Interviewer: The target is an EscE/YscE/SsaE family type III secretion system needle protein co-chaperone from Gammaproteobacteria.

Target sequence: MTDKSKNDENIHLSTIEEQLIEDKDGSYRDQLLSQLFSEASRLKGLKDQGAAPEDFSKIDSLLTAVVAAMEVVDKSWKQHHGQSKA

Starting nanobody sequence: QVQLQESGGGLVQAGGSLRLSCAASGRTVSDLDMGWYRQAPGKEREFVATILPPGPRLYADSVKGRFTISRDNAKNTVYLQMNSLKPEDTAVYYCAATTLRAIILGDDSDPNLYWGQGTQVTVSS

Predicted structure:
């Protein structure tokens, strides 16, 4: 269905998803989630210290992106290793 | 849909320890982002700890190294072991079936976000 041959030159790097596929015990997933959470905590700290209103919007966008990344990491790991709920 | 009941709060001297329990029914705790929050008088509720299925345990900086969150799937219960308690830890502690959006973004509109009734922890100096 998807033609991978058209996209092969765009996918030559080791990907996080490839590492998550090989991550049977969840150690890599846990490392990624911890790193992302640490970054989120830093960003929340900047916001709580009274950043200017324009900076709030940027920080909120970054926090949203971090949350989305954490959700994707966990979902990807579960799709390859975990029990799917359904 | 999920019901949460905290226990284990009380009065303790500074330097002491308490173990909070959160019994869940209606949903399996190992399928949920389970967590603990606390609210001191006159302050906003703040995140304390979360345990992600089947992932890491994450902590607020103010409790890291002193508090440990854990899960007993057989009892459908989450625990918060609180060591080296300080007067600043005095608060009502809430168990939650939470989400990363609630923890990080403060988004409390998620229908899967559930709170317990809270248990008082008082740390005397």
């Amino acid at each position: 269905m998807t033609d991978k041959s058209k996209n092969d030159e765009n996918i030559h790097l080791s990907t996080i998803e490839e590492q998550l596929i090989e991550d049977k015990d969840g150690s890599y997933r846990d490392q990624l989630l911890s790193q992302l959470f640490s970054e989120a905590s830093r960003l929340k700290g900047l916001k709580d210290q009274g950043a200017a209103p324009e900076d709030f919007s940027k920080i909120d966008s970054l926090l949203t992106a971090v949350v989305a990344a954490m959700e994707v990491v966990d979902k990807s790991w579960k799709q390859h290793h975990g029990q799917s709920k359904a | 849909q999920v019901q949460l009941q905290e226990s284990g709060g009380g009065l303790v001297q500074a330097g002491g320890s308490l173990r909070l329990s959160c019994a869940a029914s209606g949903r399996t705790v190992s399928d949920l982002d389970m967590g603990w929050y606390r609210q001191a008088p006159g302050k906003e509720r703040e995140f304390v700890a979360t345990i992600l299925p089947p992932g890491p345990r994450l902590y607020a900086d103010s409790v890291k190294g002193r508090f440990t969150i854990s899960r007993d799937n057989a009892k459908n219960t989450v625990y918060l072991q609180m060591n080296s308690l300080k007067p600043e830890d005095t608060a009502v502690y809430y168990c939650a079936a939470t989400t990363l959006r609630a923890i990080i973004l403060g988004d409390d509109s998620d229908p899967n976000l559930y709170w317990g009734q809270g248990t008082q922890v008082t740390v005397s100096s």

All structures and binding effects here are computed, not measured.

The binder's L58, in CDR2, rests against target S34 and F37. Does L58→I tighten or loosen the modelled complex?

Designer: It loosens it. No reliable pose emerges, but isoleucine branches nearer the backbone and may fit this helix less well.

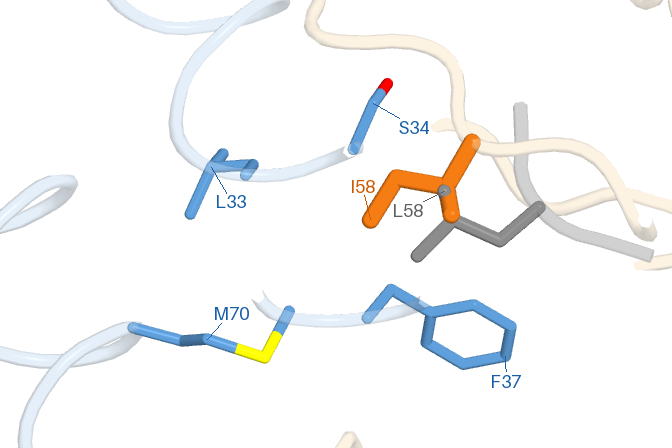
Binder L58→I near target S34 and F37, with the old side chain gray, the new one orange and target residues blue. Here and below, any dashes link polar atoms that lie close in one sampled model; the description keeps to bonds found in a majority of the models.

Interviewer: In CDR3, binder I103 touches target F37 and makes a backbone hydrogen bond to K44. Is I103→L a downgrade from the start?

Designer: Yes, a predicted downgrade. The pose is uncertain, but the side chains are equal in size, so shape probably matters.

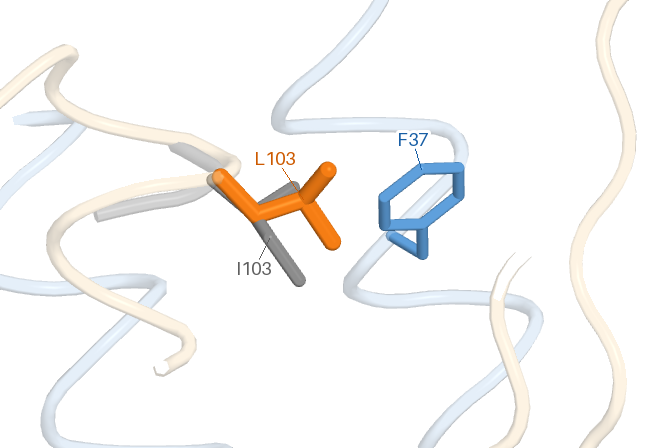
Binder I103→L beside target F37.

Interviewer: Binder L105 lies against target L63 and V67. Is L105→G likely to hurt?

Designer: Yes, it is predicted to hurt badly. The model cannot place this design confidently; removing the side chain presumably uncovers that hydrophobic patch.

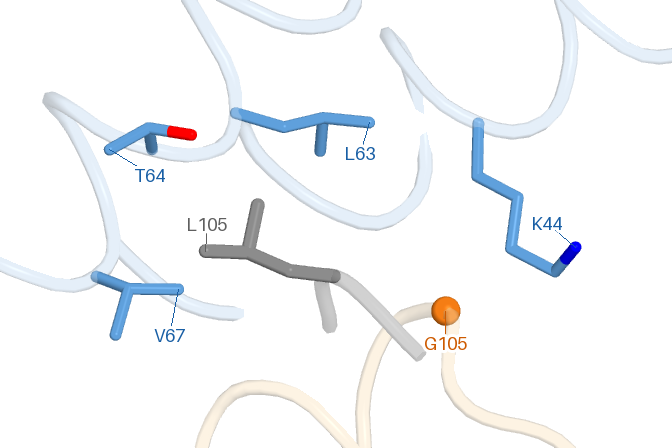
Binder L105→G near target L63, T64 and V67.

Interviewer: Binder P54 touches target R29 and W77, with a backbone hydrogen bond to R29, while binder G55 grazes R29 and D30. What is P54→E + G55→I likely to do?

Designer: Diminish predicted binding. With no dependable pose, I cannot say which mutation is responsible.

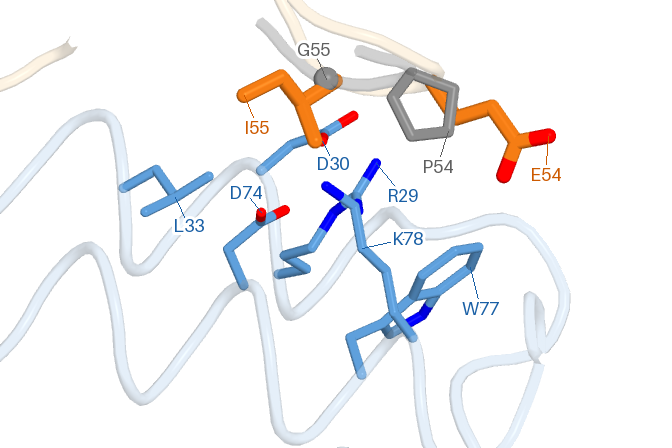
Binder P54→E + G55→I near target R29, D30, D74 and W77.

Interviewer: I103→V + L105→W changes the binder's contacts with target F37 and K44, and with L63 and V67. Tighter or looser?

Designer: Much looser in the model, with no settled pose. Tryptophan may be too bulky, though valine could contribute.

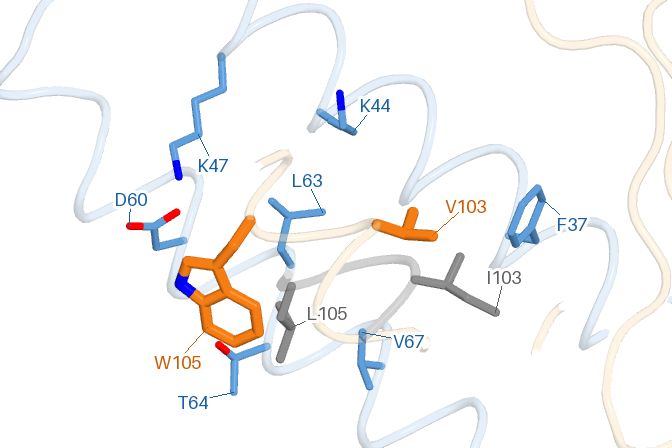
Binder I103→V + L105→W near target F37, K44, L63 and V67.

Interviewer: P54→E + R101→L replaces the proline beside target R29 and W77, and an arginine that skims target V67 and E71. A downgrade?

Designer: Yes, a large predicted one, without a trustworthy pose. Both designs with glutamate lose ground, but neither isolates it.

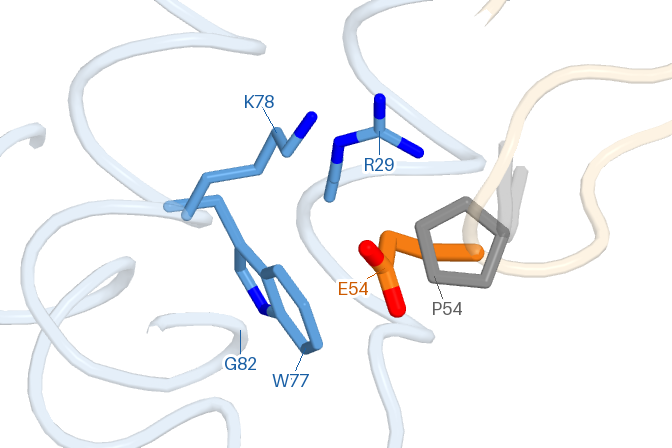
Binder P54→E near target R29, W77 and K78.

Interviewer: Binder I104 sits among target F37, A40, V67 and M70. Would I104→Y hurt?

Designer: Yes, the prediction is weaker binding. Its placement is unresolved, but tyrosine's polar hydroxyl may suit this greasy surface poorly.

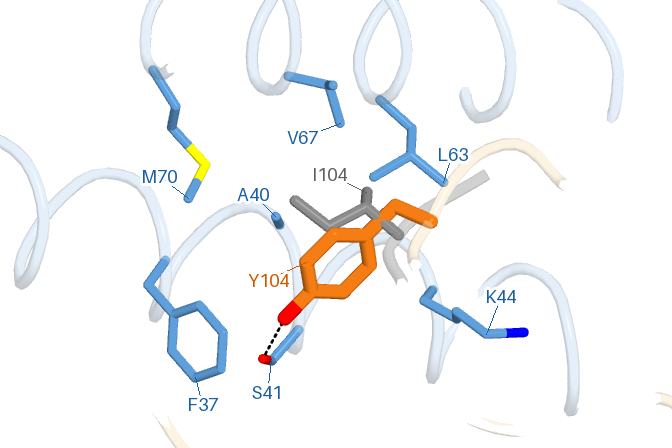
Binder I104→Y among target F37, A40, V67 and M70.

Interviewer: What should L105→A do, shortening the leucine that covers target L63 and V67?

Designer: Sharply diminish predicted binding, so the start remains the best design so far. There is no clear pose, but alanine, like glycine, probably cannot reach the patch.

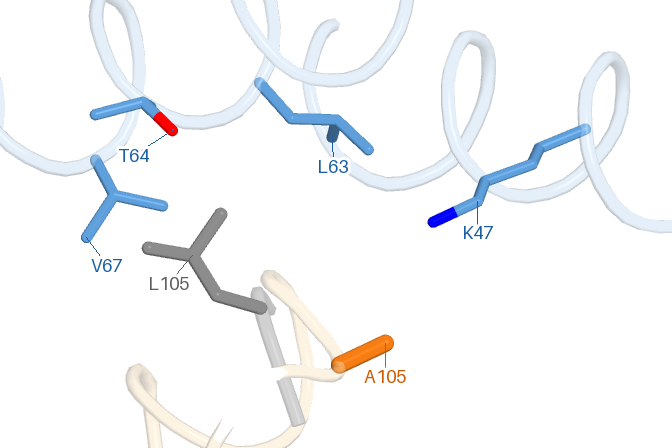
Binder L105→A near target L63, T64 and V67.

Interviewer: Does P54→S, at the proline against target R29 and W77, tighten or loosen the complex?

Designer: It greatly tightens the modelled complex and is carried forward. Serine keeps the backbone hydrogen bond to target R29, adds a hydrogen bond to D74 and touches K78. Donating a hydrogen bond, which proline cannot do, plausibly outweighs the contacts lost elsewhere with target D30 and V67.

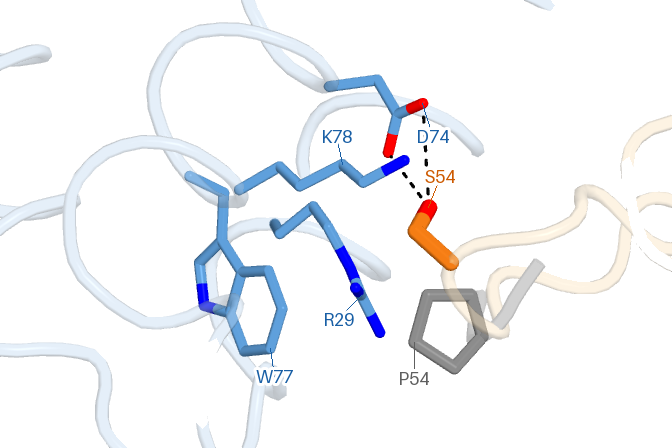
Binder P54→S near target R29, D74, W77 and K78.

Interviewer: Binder D33, in CDR1, has no steady contact, while I104 now touches target F37, A40, L63 and V67. Is D33→T + I104→F a downgrade from the best design so far?

Designer: No, a predicted upgrade, and both mutations stay. Phenylalanine keeps those contacts and adds target K44 and M70, while threonine makes no steady contact. CDR2 gains contacts with target D74 and S84, though binder I103 loses its F37 contact and K44 bond. Fuller hydrophobic coverage may help, but neither mutation is isolated.

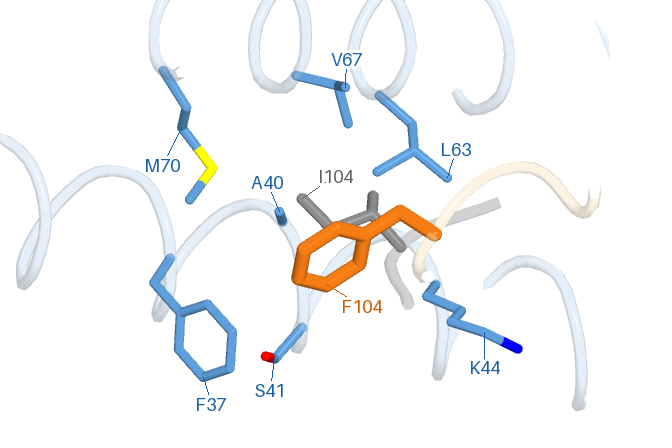
Binder I104→F among target F37, K44, L63, V67 and M70.

Interviewer: Binder L52 touches target L33 and D74. Binder S54 hydrogen-bonds to target R29, D74 and S84 and meets W77 and K78. Would L52→I + S54→R hurt?

Designer: Yes, severely, in the prediction. Isoleucine only brushes its neighbors, and arginine retains just the backbone bond to R29. Losing the hold on D74 is a likely cause.

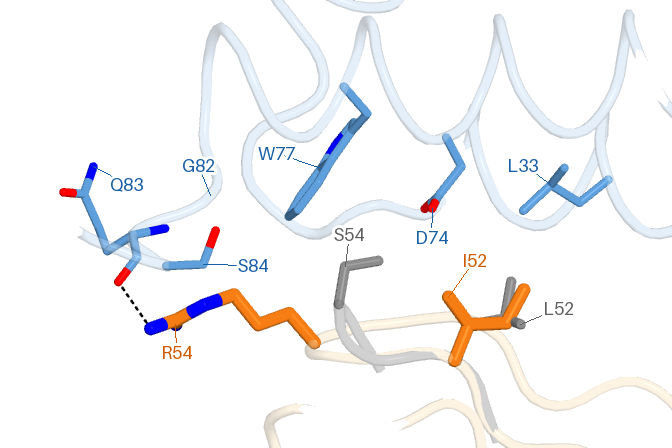
Binder L52→I + S54→R near target L33, D74 and W77, with the old binder laid onto the new pose.

Interviewer: Binder Y59 lightly touches target F37, and binder I103 now just grazes target K44. What does Y59→V + I103→Y do?

Designer: It greatly diminishes predicted binding. Valine has no steady contact, the new tyrosine leans on K44, and binder F104 loses target M70. These small shifts do not readily explain the drop.

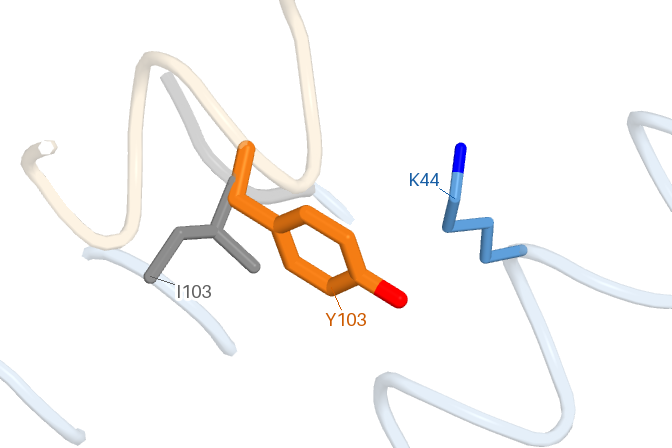
Binder I103→Y beside target K44.

Interviewer: Binder F104 spans target F37, A40, K44, L63, V67 and M70. Is the complex tighter or looser with F104→L?

Designer: Neither; the modelled binding is about the same, so phenylalanine stays. Leucine keeps F37, A40, V67 and M70, apparently enough of the patch, and binder L105 regains V67.

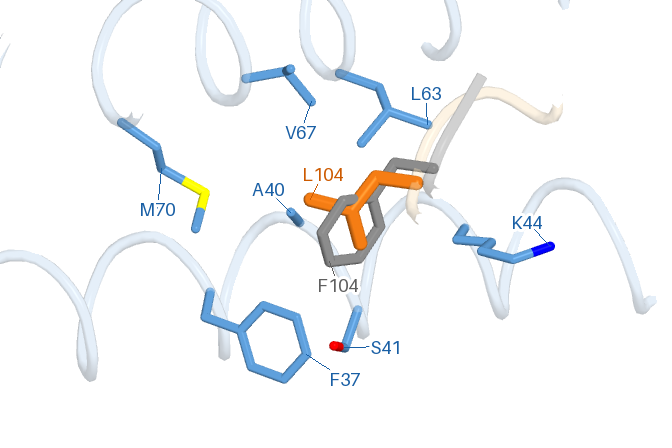
Binder F104→L among target F37, A40, V67 and M70.

Interviewer: P56→T + F104→L pairs that mutation with replacing a proline against target R29 and L33. Is it a downgrade?

Designer: No, a predicted upgrade, and both are carried forward. Threonine hydrogen-bonds to target R29 and D30 and touches L33, while leucine again covers F37, A40, V67 and M70. Bonds to target Q83 and S84 disappear. Since F104→L alone is neutral, threonine's hydrogen bonds probably supply the gain.

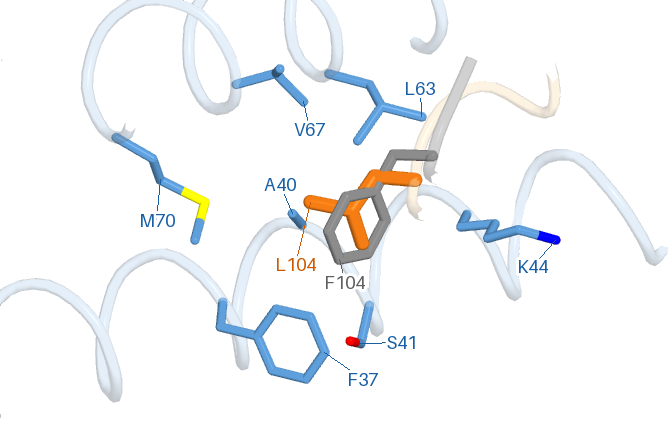
Binder F104→L near target F37, A40, V67 and M70.

Interviewer: Binder S54 bonds to target R29 and D74 and nestles against W77. Is S54→N likely to hurt?

Designer: Yes, predicted binding falls steeply. No convincing pose emerges; asparagine can hydrogen-bond, but may be too large here.

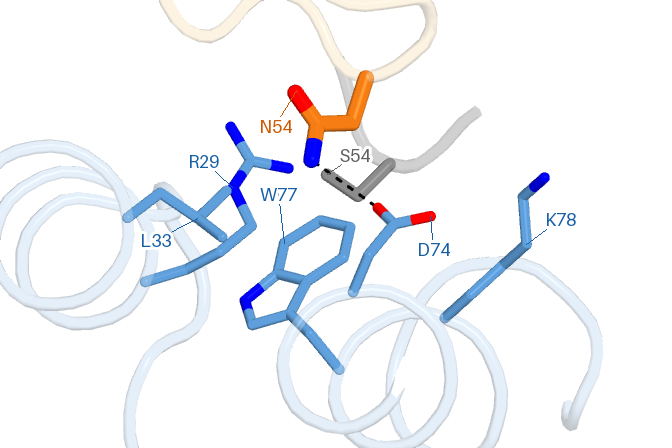
Binder S54→N near target R29, D74 and W77.

Interviewer: Binder L58 touches target F37, and binder L104 covers F37, A40, V67 and M70. What should L58→F + L104→F do?

Designer: Diminish binding, the model says. Binder F58 adds target L33, S34 and M70, and binder F104 adds S41, K44 and L63. More contact need not mean a better fit.

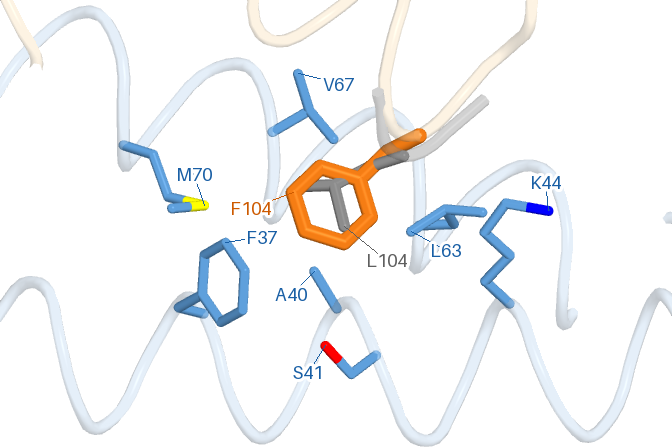
Binder L104→F among target F37, S41, K44 and L63.

Interviewer: Binder P53 touches target K78, and binder L113 has no stable contact. Does P53→S + L113→I tighten or loosen things?

Designer: Neither, in the model, so they are not kept. Serine hydrogen-bonds to K78, perhaps an even trade for proline's packing, and isoleucine still makes no stable contact.

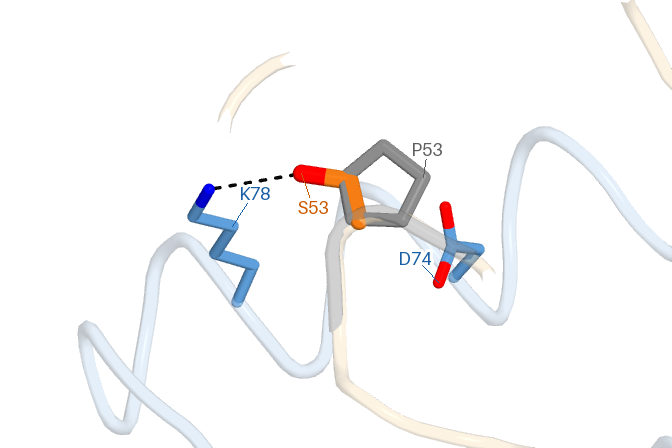
Binder P53→S near target D74 and K78.

Interviewer: Is L58→F alone, at the leucine against target F37, a downgrade?

Designer: Yes, a predicted downgrade. The ring reaches target L33, S34, F37 and M70, but binder framework residue F47 loses F37, and binder T56 no longer presses against D30. The ring may crowd out useful contacts.

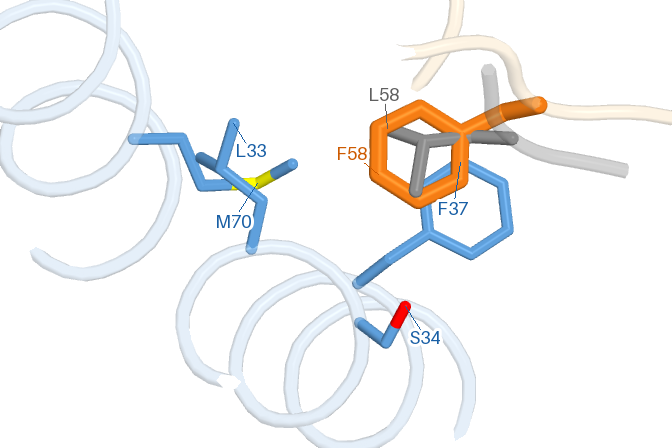
Binder L58→F among target L33, S34, F37 and M70.

Interviewer: Binder L52 and L58 touch target D74 and F37, respectively. Would L52→I + L58→H hurt?

Designer: Yes, it is expected to hurt greatly. Isoleucine keeps D74, and histidine meets target L33 and F37. A polar ring may suit those hydrophobic residues poorly, though L52→I could share the blame.

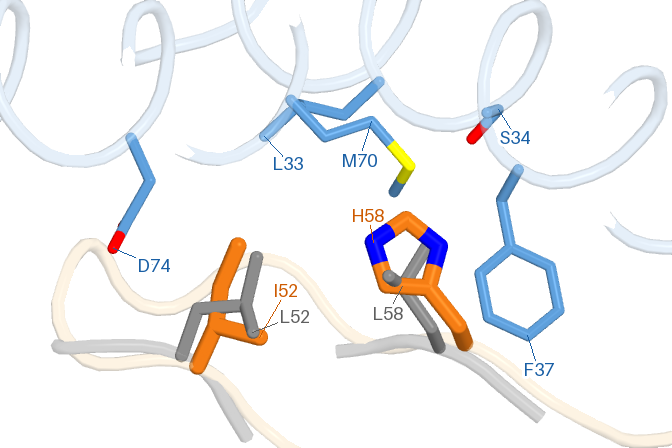
Binder L52→I + L58→H near target L33, F37 and D74.

Interviewer: Which design ranks best overall?

Designer: The one carrying D33→T + P54→S + P56→T + I104→L, predicted to bind far better than the start.

Final sequence: QVQLQESGGGLVQAGGSLRLSCAASGRTVSDLTMGWYRQAPGKEREFVATILPSGTRLYADSVKGRFTISRDNAKNTVYLQMNSLKPEDTAVYYCAATTLRAILLGDDSDPNLYWGQGTQVTVSS

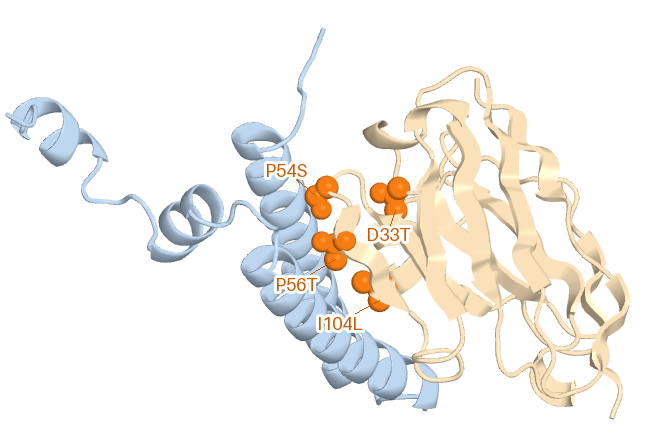
The final complex, with the target pale blue, the binder pale orange and side chains that differ from the start as orange spheres.

Interviewer: What does this target want from a binder?

Designer: The predictions favor hydrophobic cover on its helices, with hydrogen bonds alongside. Binder position 104 suits leucine or phenylalanine against target F37, A40, V67 and M70. Binder L105 covers target L63, T64 and V67, binder L58 and F47 meet F37, and binder L100 meets M70. In CDR2, small hydroxyl side chains are favored: serine at 54 for target D74, and threonine at 56 for target R29 and D30.

The predictions disfavor shrinking binder L105, replacing L58 with isoleucine or phenylalanine, and putting asparagine at 54, leucine at 103 or tyrosine at 104. Long charged residues at 54 and isoleucine at 52 also look unfavorable, though they appear only alongside other mutations.